Q: The target is an OsmC family protein from Burkholderia ubonensis: MATATRQGARYGVALTSGRHRIVADTCKNGIGGDAGMRPHELLECAFAACICMSIDMAADRTGIALPAATVDVTVARHDAATRFDVSVRFDAVLRDEERELVRAPRR

The starting minibinder is: EVTIYKFTIEIQRTKEGDRTVYILKVIRKDDKGKEVVVVEVSSDSIGAIFDFMIDKFFEKFLNLDDDPVKVKKIKLD

Predicted starting complex, target first:
Amino acid sequence: MATATRQGARYGVALTSGRHRIVADTCKNGIGGDAGMRPHELLECAFAACICMSIDMAADRTGIALPAATVDVTVARHDAATRFDVSVRFDAVLRDEERELVRAPRR
Amino acid sequence: EVTIYKFTIEIQRTKEGDRTVYILKVIRKDDKGKEVVVVEVSSDSIGAIFDFMIDKFFEKFLNLDDDPVKVKKIKLD
Repeated sequence: MATATRQGARYGVALTSGRHRIVADTCKNGIGGDAGMRPHELLECAFAACICMSIDMAADRTGIALPAATVDVTVARHDAATRFDVSVRFDAVLRDEERELVRAPRR
Repeated sequence: EVTIYKFTIEIQRTKEGDRTVYILKVIRKDDKGKEVVVVEVSSDSIGAIFDFMIDKFFEKFLNLDDDPVKVKKIKLD
């Protein structure tokens, strides 16, 4: 469960889930601040974290060590749709067994 | 030198008759820059779409192929 509580200047909020806490904020027309990520940036971060952790969990299940991965996510609205553009960069060229790990879903 | 995979998740709201349907597409680009829908998932429930996106993504249908091909359509309950 996520809870948002107003904090500080006009648009700042404290976000809690269990015992973890972060701050979000926004600035519009000179009002508000930059004390934390904007709502859409939180969404981008959530998806980027999910992908990064899922790759690591897949590697753990197979025992195949992967090069470090960097995941970039950008969200945009297009008409009646929302798009998440994702880039997954590994720090090395993947070997064939590593490519198989990230290519095929497990049954 | 490095390996990079790129894809797009698109979520849209549409209607089938009087019912609202949510569609999630996983889209890759082929060698010629043409978009290829490699997974399509639909549901009446936006919660089911988010569950697929957040919890099931790698387990079922994340396909980081060098040459993407169209996979299949999936209807979630």

How does it sit?

A: The binder's first strand pairs with a target strand, and its helix rests against target Phe47, Ile51 and Ser54. These structures and all changes in binding are predictions, not measurements.

Q: I need at least the starting design's binding. Does I27G+E59A clear that bar?

A: No, it is predicted to fall short. Binder Ile27, in the second strand, only grazes target Arg83, and glycine loses even that. On the binder's helix, Ala59 settles against target Arg106. Binder Glu10 loses its salt bridge to target Arg83, perhaps because glycine loosens the sheet.

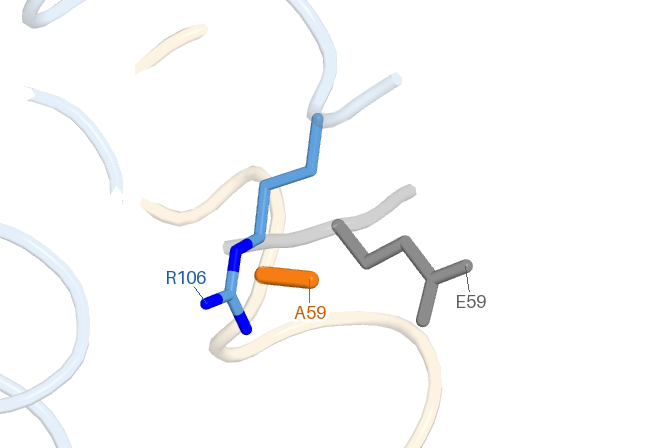
E59A beside target Arg106, with the old side chain gray, the new one orange and the target blue. Throughout, dashed lines are the polar contacts of just the one model drawn; the discussion ignores those that don't recur across predictions.

Q: Gain, loss or no change from Y5V+K60F?

A: A predicted loss. Binder Tyr5, in the first strand, nestles against target Phe90, Leu94 and Val102 and hydrogen-bonds to Arg99. Valine keeps only the backbone pairing with target Val88, probably being too short. Binder Phe60, on the helix, finds no lasting partner.

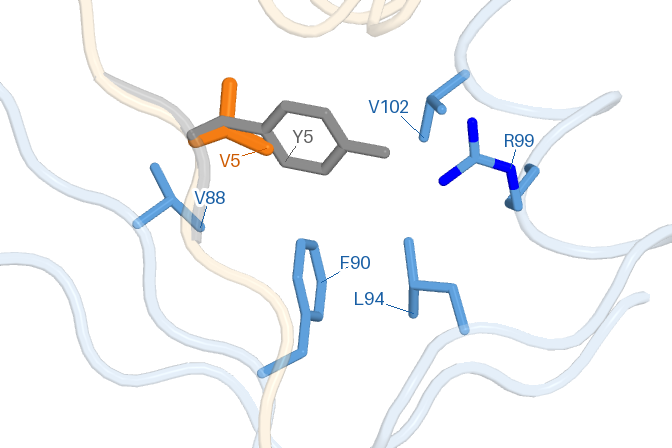
Y5V with target Val88, Phe90, Leu94, Arg99 and Val102.

Q: Is F7N+Q12L a stronger binder or a weaker one?

A: A weaker one, as modelled. Both swaps lie in the first strand. Binder Asn7 keeps its backbone bond to target Val86 but loses the ring's packing there, the likelier cost, since position 12 touches target Ala81 either way.

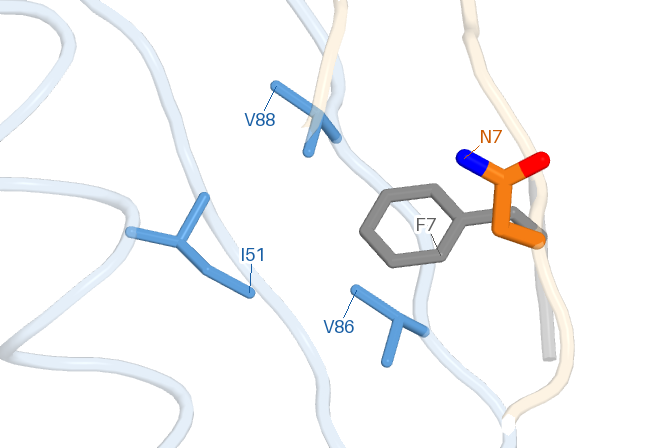
F7N with target Ile51, Val86 and Val88.

Q: Briefly, E1D+Y5W and binding?

A: Essentially no predicted effect, so the starting design stays. At the binder's tip, the shorter Asp1 only brushes target Val93. Binder Trp5 loses the hydrogen bond to target Arg99 but keeps tyrosine's hydrophobic partners and adds packing against target Val88.

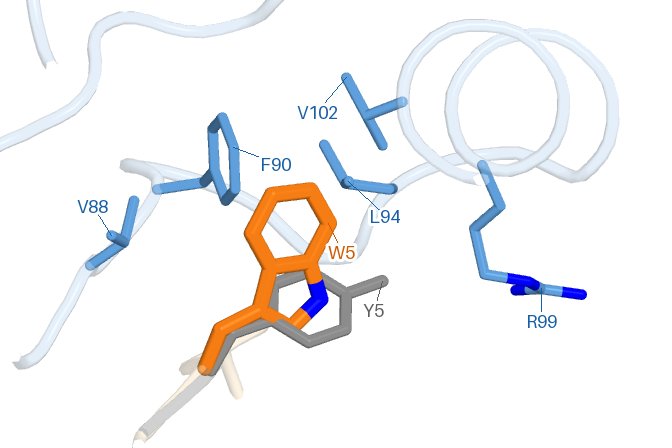
Y5W with target Val88, Phe90, Leu94, Arg99 and Val102.

Q: How is binding affected by I9V+I54F?

A: Positively, in the prediction, and both swaps carry forward. On the binder's helix, Ile54 hardly reaches target Cys50, whereas phenylalanine covers target Ala46, Phe47 and Cys50. In the binder's strand, Val9 keeps isoleucine's contacts with target Phe47 and Phe84. Covering that hydrophobic patch plausibly helps, though neither swap is tried alone.

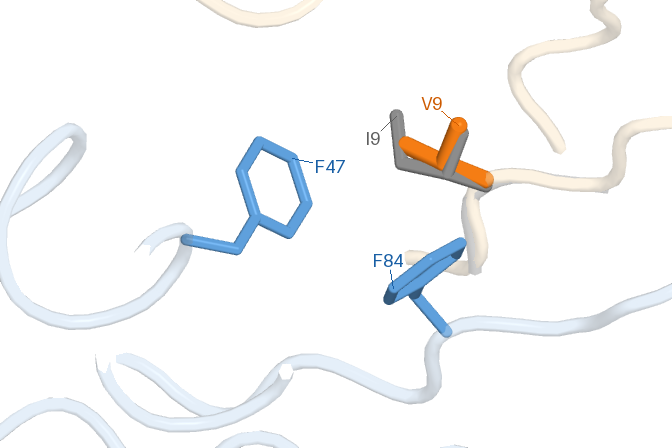
I9V with target Phe47 and Phe84.

Q: Does Y5F+K72H at least equal the best design so far?

A: Yes, it is predicted to roughly match it, but is not kept. Binder Phe5 makes tyrosine's contacts, suggesting the hydroxyl is dispensable. Position 72, in the binder's fourth strand, stays off the interface.

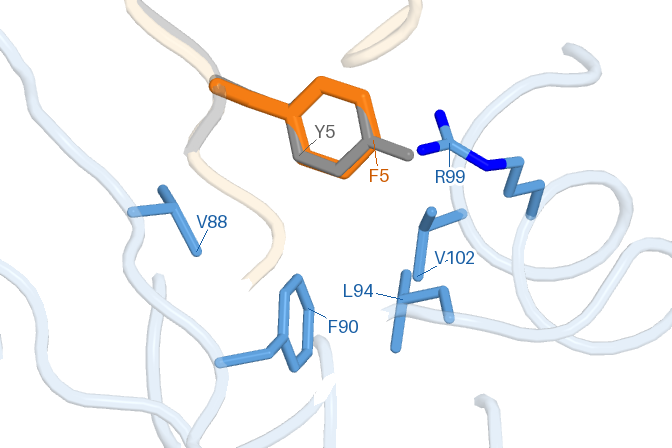
Y5F with target Val88, Phe90, Leu94, Arg99 and Val102.

Q: Gain, loss or no change from K60Y+L62K?

A: No real predicted change, and neither helix swap is kept. Binder Leu62 touches target Ile55 and Val102, while lysine lies against target Arg103 instead. Binder position 60 has no steady partner before or after.

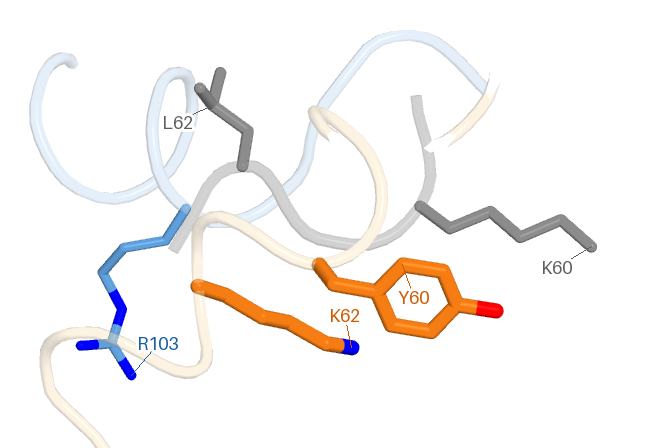
K60Y+L62K with target Arg103, the old binder overlaid on the new pose.

Q: Is I4V+F57A stronger or weaker than the best design so far?

A: Stronger, as computed, and both swaps carry forward. In the binder's strand, Val4 leans on target Arg89 as isoleucine does, and helix position 57 has no steady contact either way. Binder Phe58 gains target Ile55, while binder Tyr5 loses target Leu94 and Val102. These shifts don't clearly explain the gain.

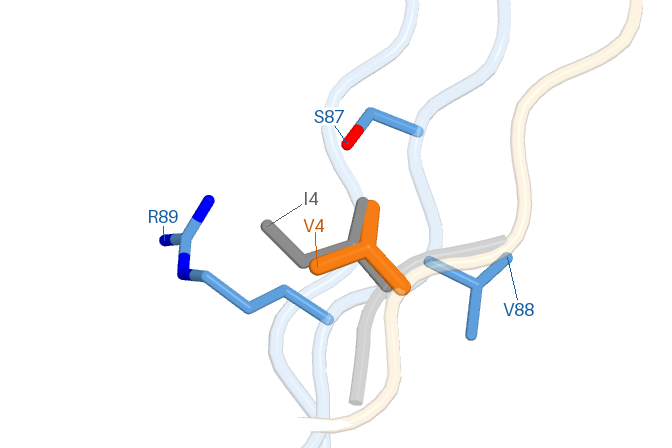
I4V with target Ser87, Val88 and Arg89.

Q: Briefly, what does Y5V+Q12E do to binding?

A: It impairs predicted binding. Binder Val5 again loses target Phe90, while binder Glu12 keeps glutamine's contact with target Ala81, which points toward the missing ring.

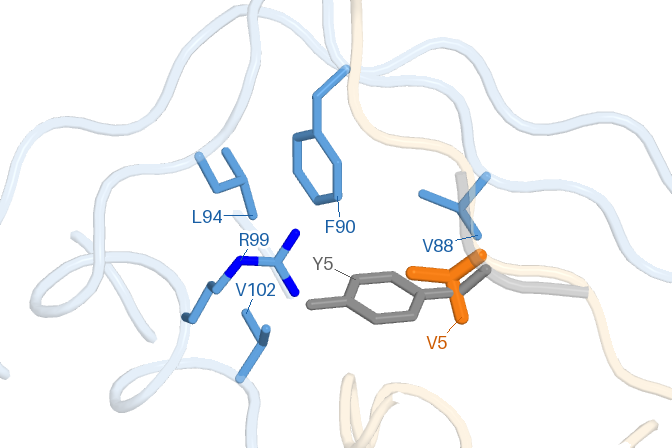
Y5V with target Val88, Phe90, Leu94, Arg99 and Val102.

Q: How is binding affected by A57P+L62R?

A: Negatively, as modelled. Binder Pro57 newly touches target Phe47, Cys50, Ile51 and Ser54. Binder Arg62 keeps target Val102 and trades packing against target Arg103 for a hydrogen bond to the target's Leu101 backbone. Proline may distort the helix enough to outweigh the added contacts.

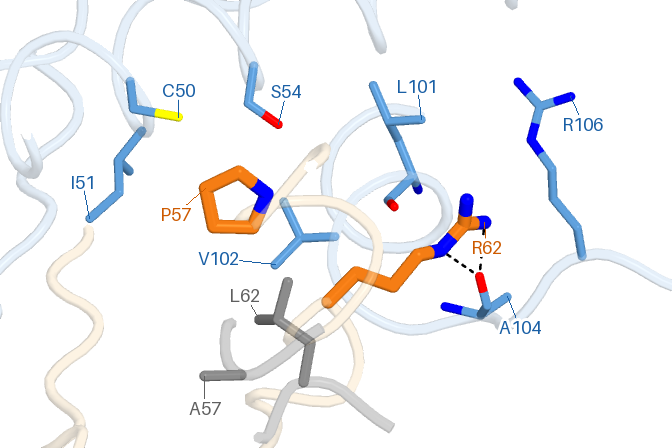
A57P+L62R with target Cys50, Ile51, Ser54, Leu101 and Val102.

Q: Does E10S+F54V hold up to the best design so far?

A: No, its predicted binding falls short. In the binder's strand, Ser10 gives up the salt bridge to target Arg83. Binder Val54 keeps target Cys50 but loses Ala46 and Phe47. Either shortening could be responsible.

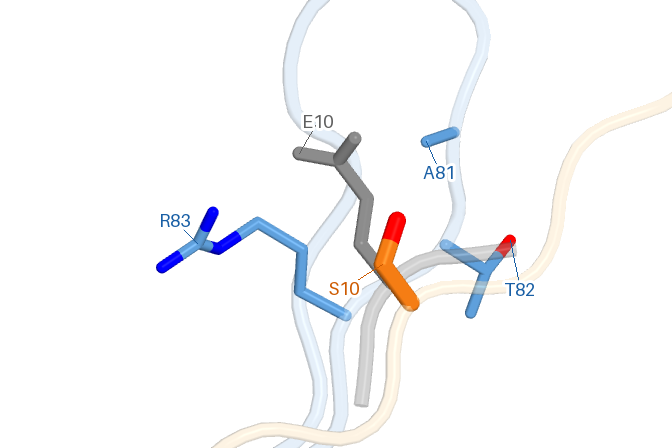
E10S with target Ala81, Thr82 and Arg83.

Q: Gain, loss or no change from E10T+F54Y?

A: A predicted loss. Binder Tyr54 covers the same patch as phenylalanine, while binder Thr10 touches target Arg83 without a salt bridge. The missing charge may matter, as may placing a hydroxyl by a hydrophobic surface.

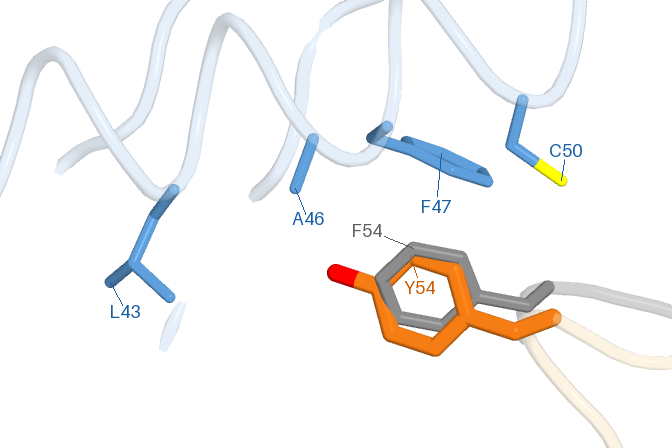
F54Y with target Leu43, Ala46, Phe47 and Cys50.

Q: Is T3Y+V9L stronger or weaker?

A: Far weaker, by prediction. Binder Thr3, in the opening loop, hydrogen-bonds to target Arg99 and the backbones of Phe90, Ala92 and Leu94. Tyrosine keeps only the Phe90 bond and rests on target Val93, suggesting it is too bulky for threonine's place. Binder Leu9 adds packing against target Phe84, though it could share the blame.

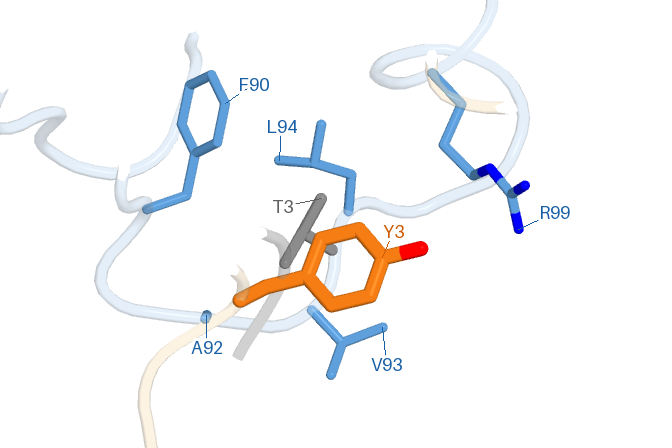
T3Y with target Phe90, Ala92, Val93, Leu94 and Arg99.

Q: Briefly, I11W+N63S and binding?

A: This step is expected to impair it. Binder Trp11 keeps its strand pairing and adds packing against target Thr82 and Phe84. In the loop after the binder's helix, Ser63 loses asparagine's hydrogen bond to the target's Arg103 backbone, which may outweigh that.

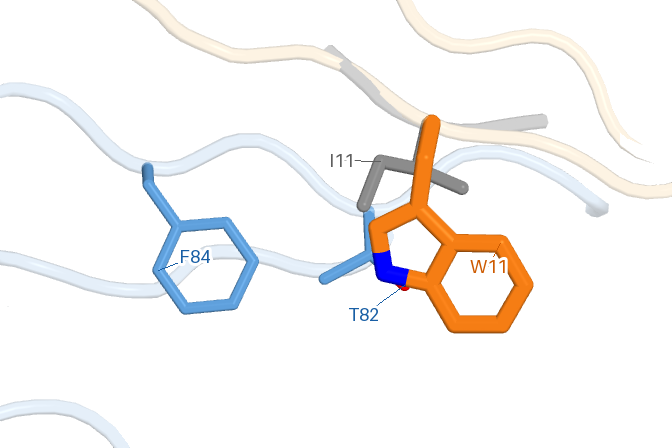
I11W with target Thr82 and Phe84.

Q: How is binding affected by T3H+E10P?

A: Very negatively, in the prediction. Binder His3 loses the hydrogen bonds to target Ala92, Leu94 and Arg99. Binder Pro10 loses the salt bridge to target Arg83, as does binder Glu35. Proline also suits strands poorly, so both swaps may contribute.

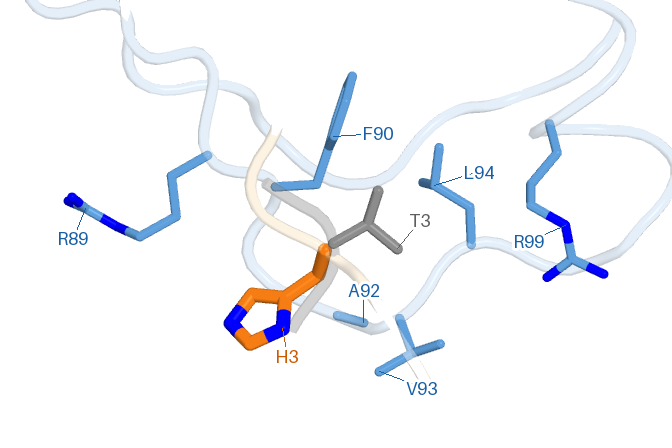
T3H with target Phe90, Ala92, Val93, Leu94 and Arg99.

Q: Is Y5I+M53A at least as good as the best design so far?

A: No, it is computed to bind less well. Binder Ile5 loses target Phe90, so hydrophobicity alone seems insufficient there. On the binder's helix, Ala53 keeps target Phe47 but lacks methionine's reach to target Phe84.

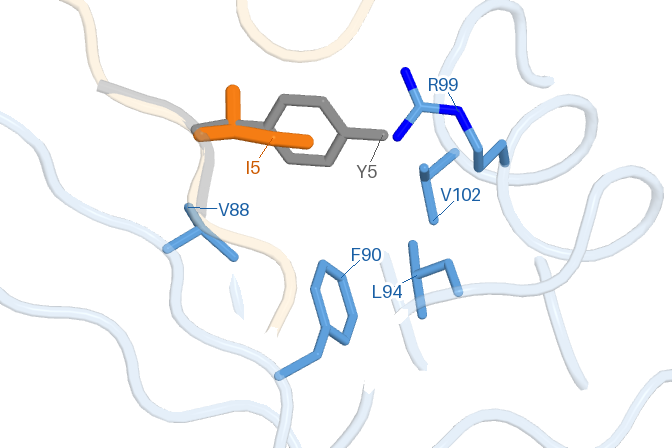
Y5I with target Val88, Phe90, Leu94, Arg99 and Val102.

Q: Gain, loss or no change from F7W+F54L?

A: A modelled loss. Binder Trp7 adds target Ile51 and Val88, but binder Phe58 loses that same valine, perhaps crowded out. Binder Leu54 no longer reaches target Ala46.

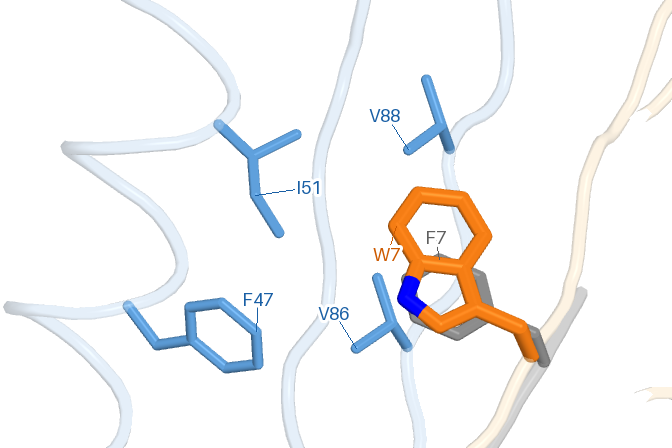
F7W with target Phe47, Ile51, Val86 and Val88.

Q: Which design comes out best overall?

A: The one carrying I4V+I9V+I54F+F57A, predicted to bind far better than the start, with a confidently modelled interface: EVTVYKFTVEIQRTKEGDRTVYILKVIRKDDKGKEVVVVEVSSDSIGAIFDFMFDKAFEKFLNLDDDPVKVKKIKLD

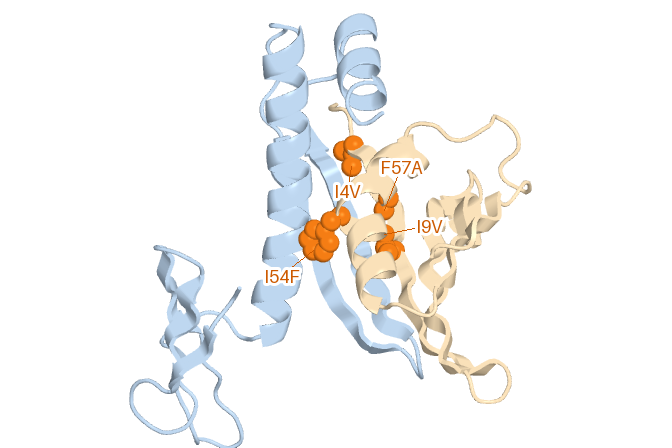
The final complex, with the target pale blue, the binder pale orange and the changed side chains as orange spheres.

Q: What does this target want from a binder?

A: The predictions favor a strand paired along target Thr82 to Ala92, backed by a helix with a hydrophobic face. Along that stretch of the binder, they favor a small hydrogen-bonding threonine at 3, an aromatic ring at 5, phenylalanine at 7, and glutamate at 10 facing target Arg83. Valine serves at 4 and 9.

On the binder's helix, they favor Met53 and Phe54 around target Phe47, Phe58 against target Ile51 and Val88, and alanine at 57, with binder Asn63 just beyond bonding to target Arg103.

They disfavor bulky rings at binder position 3, valine or isoleucine at 5, losing the charge at 10, replacing Phe54, and proline in the strand or helix. Since every step pairs two swaps, each single-position preference remains an inference.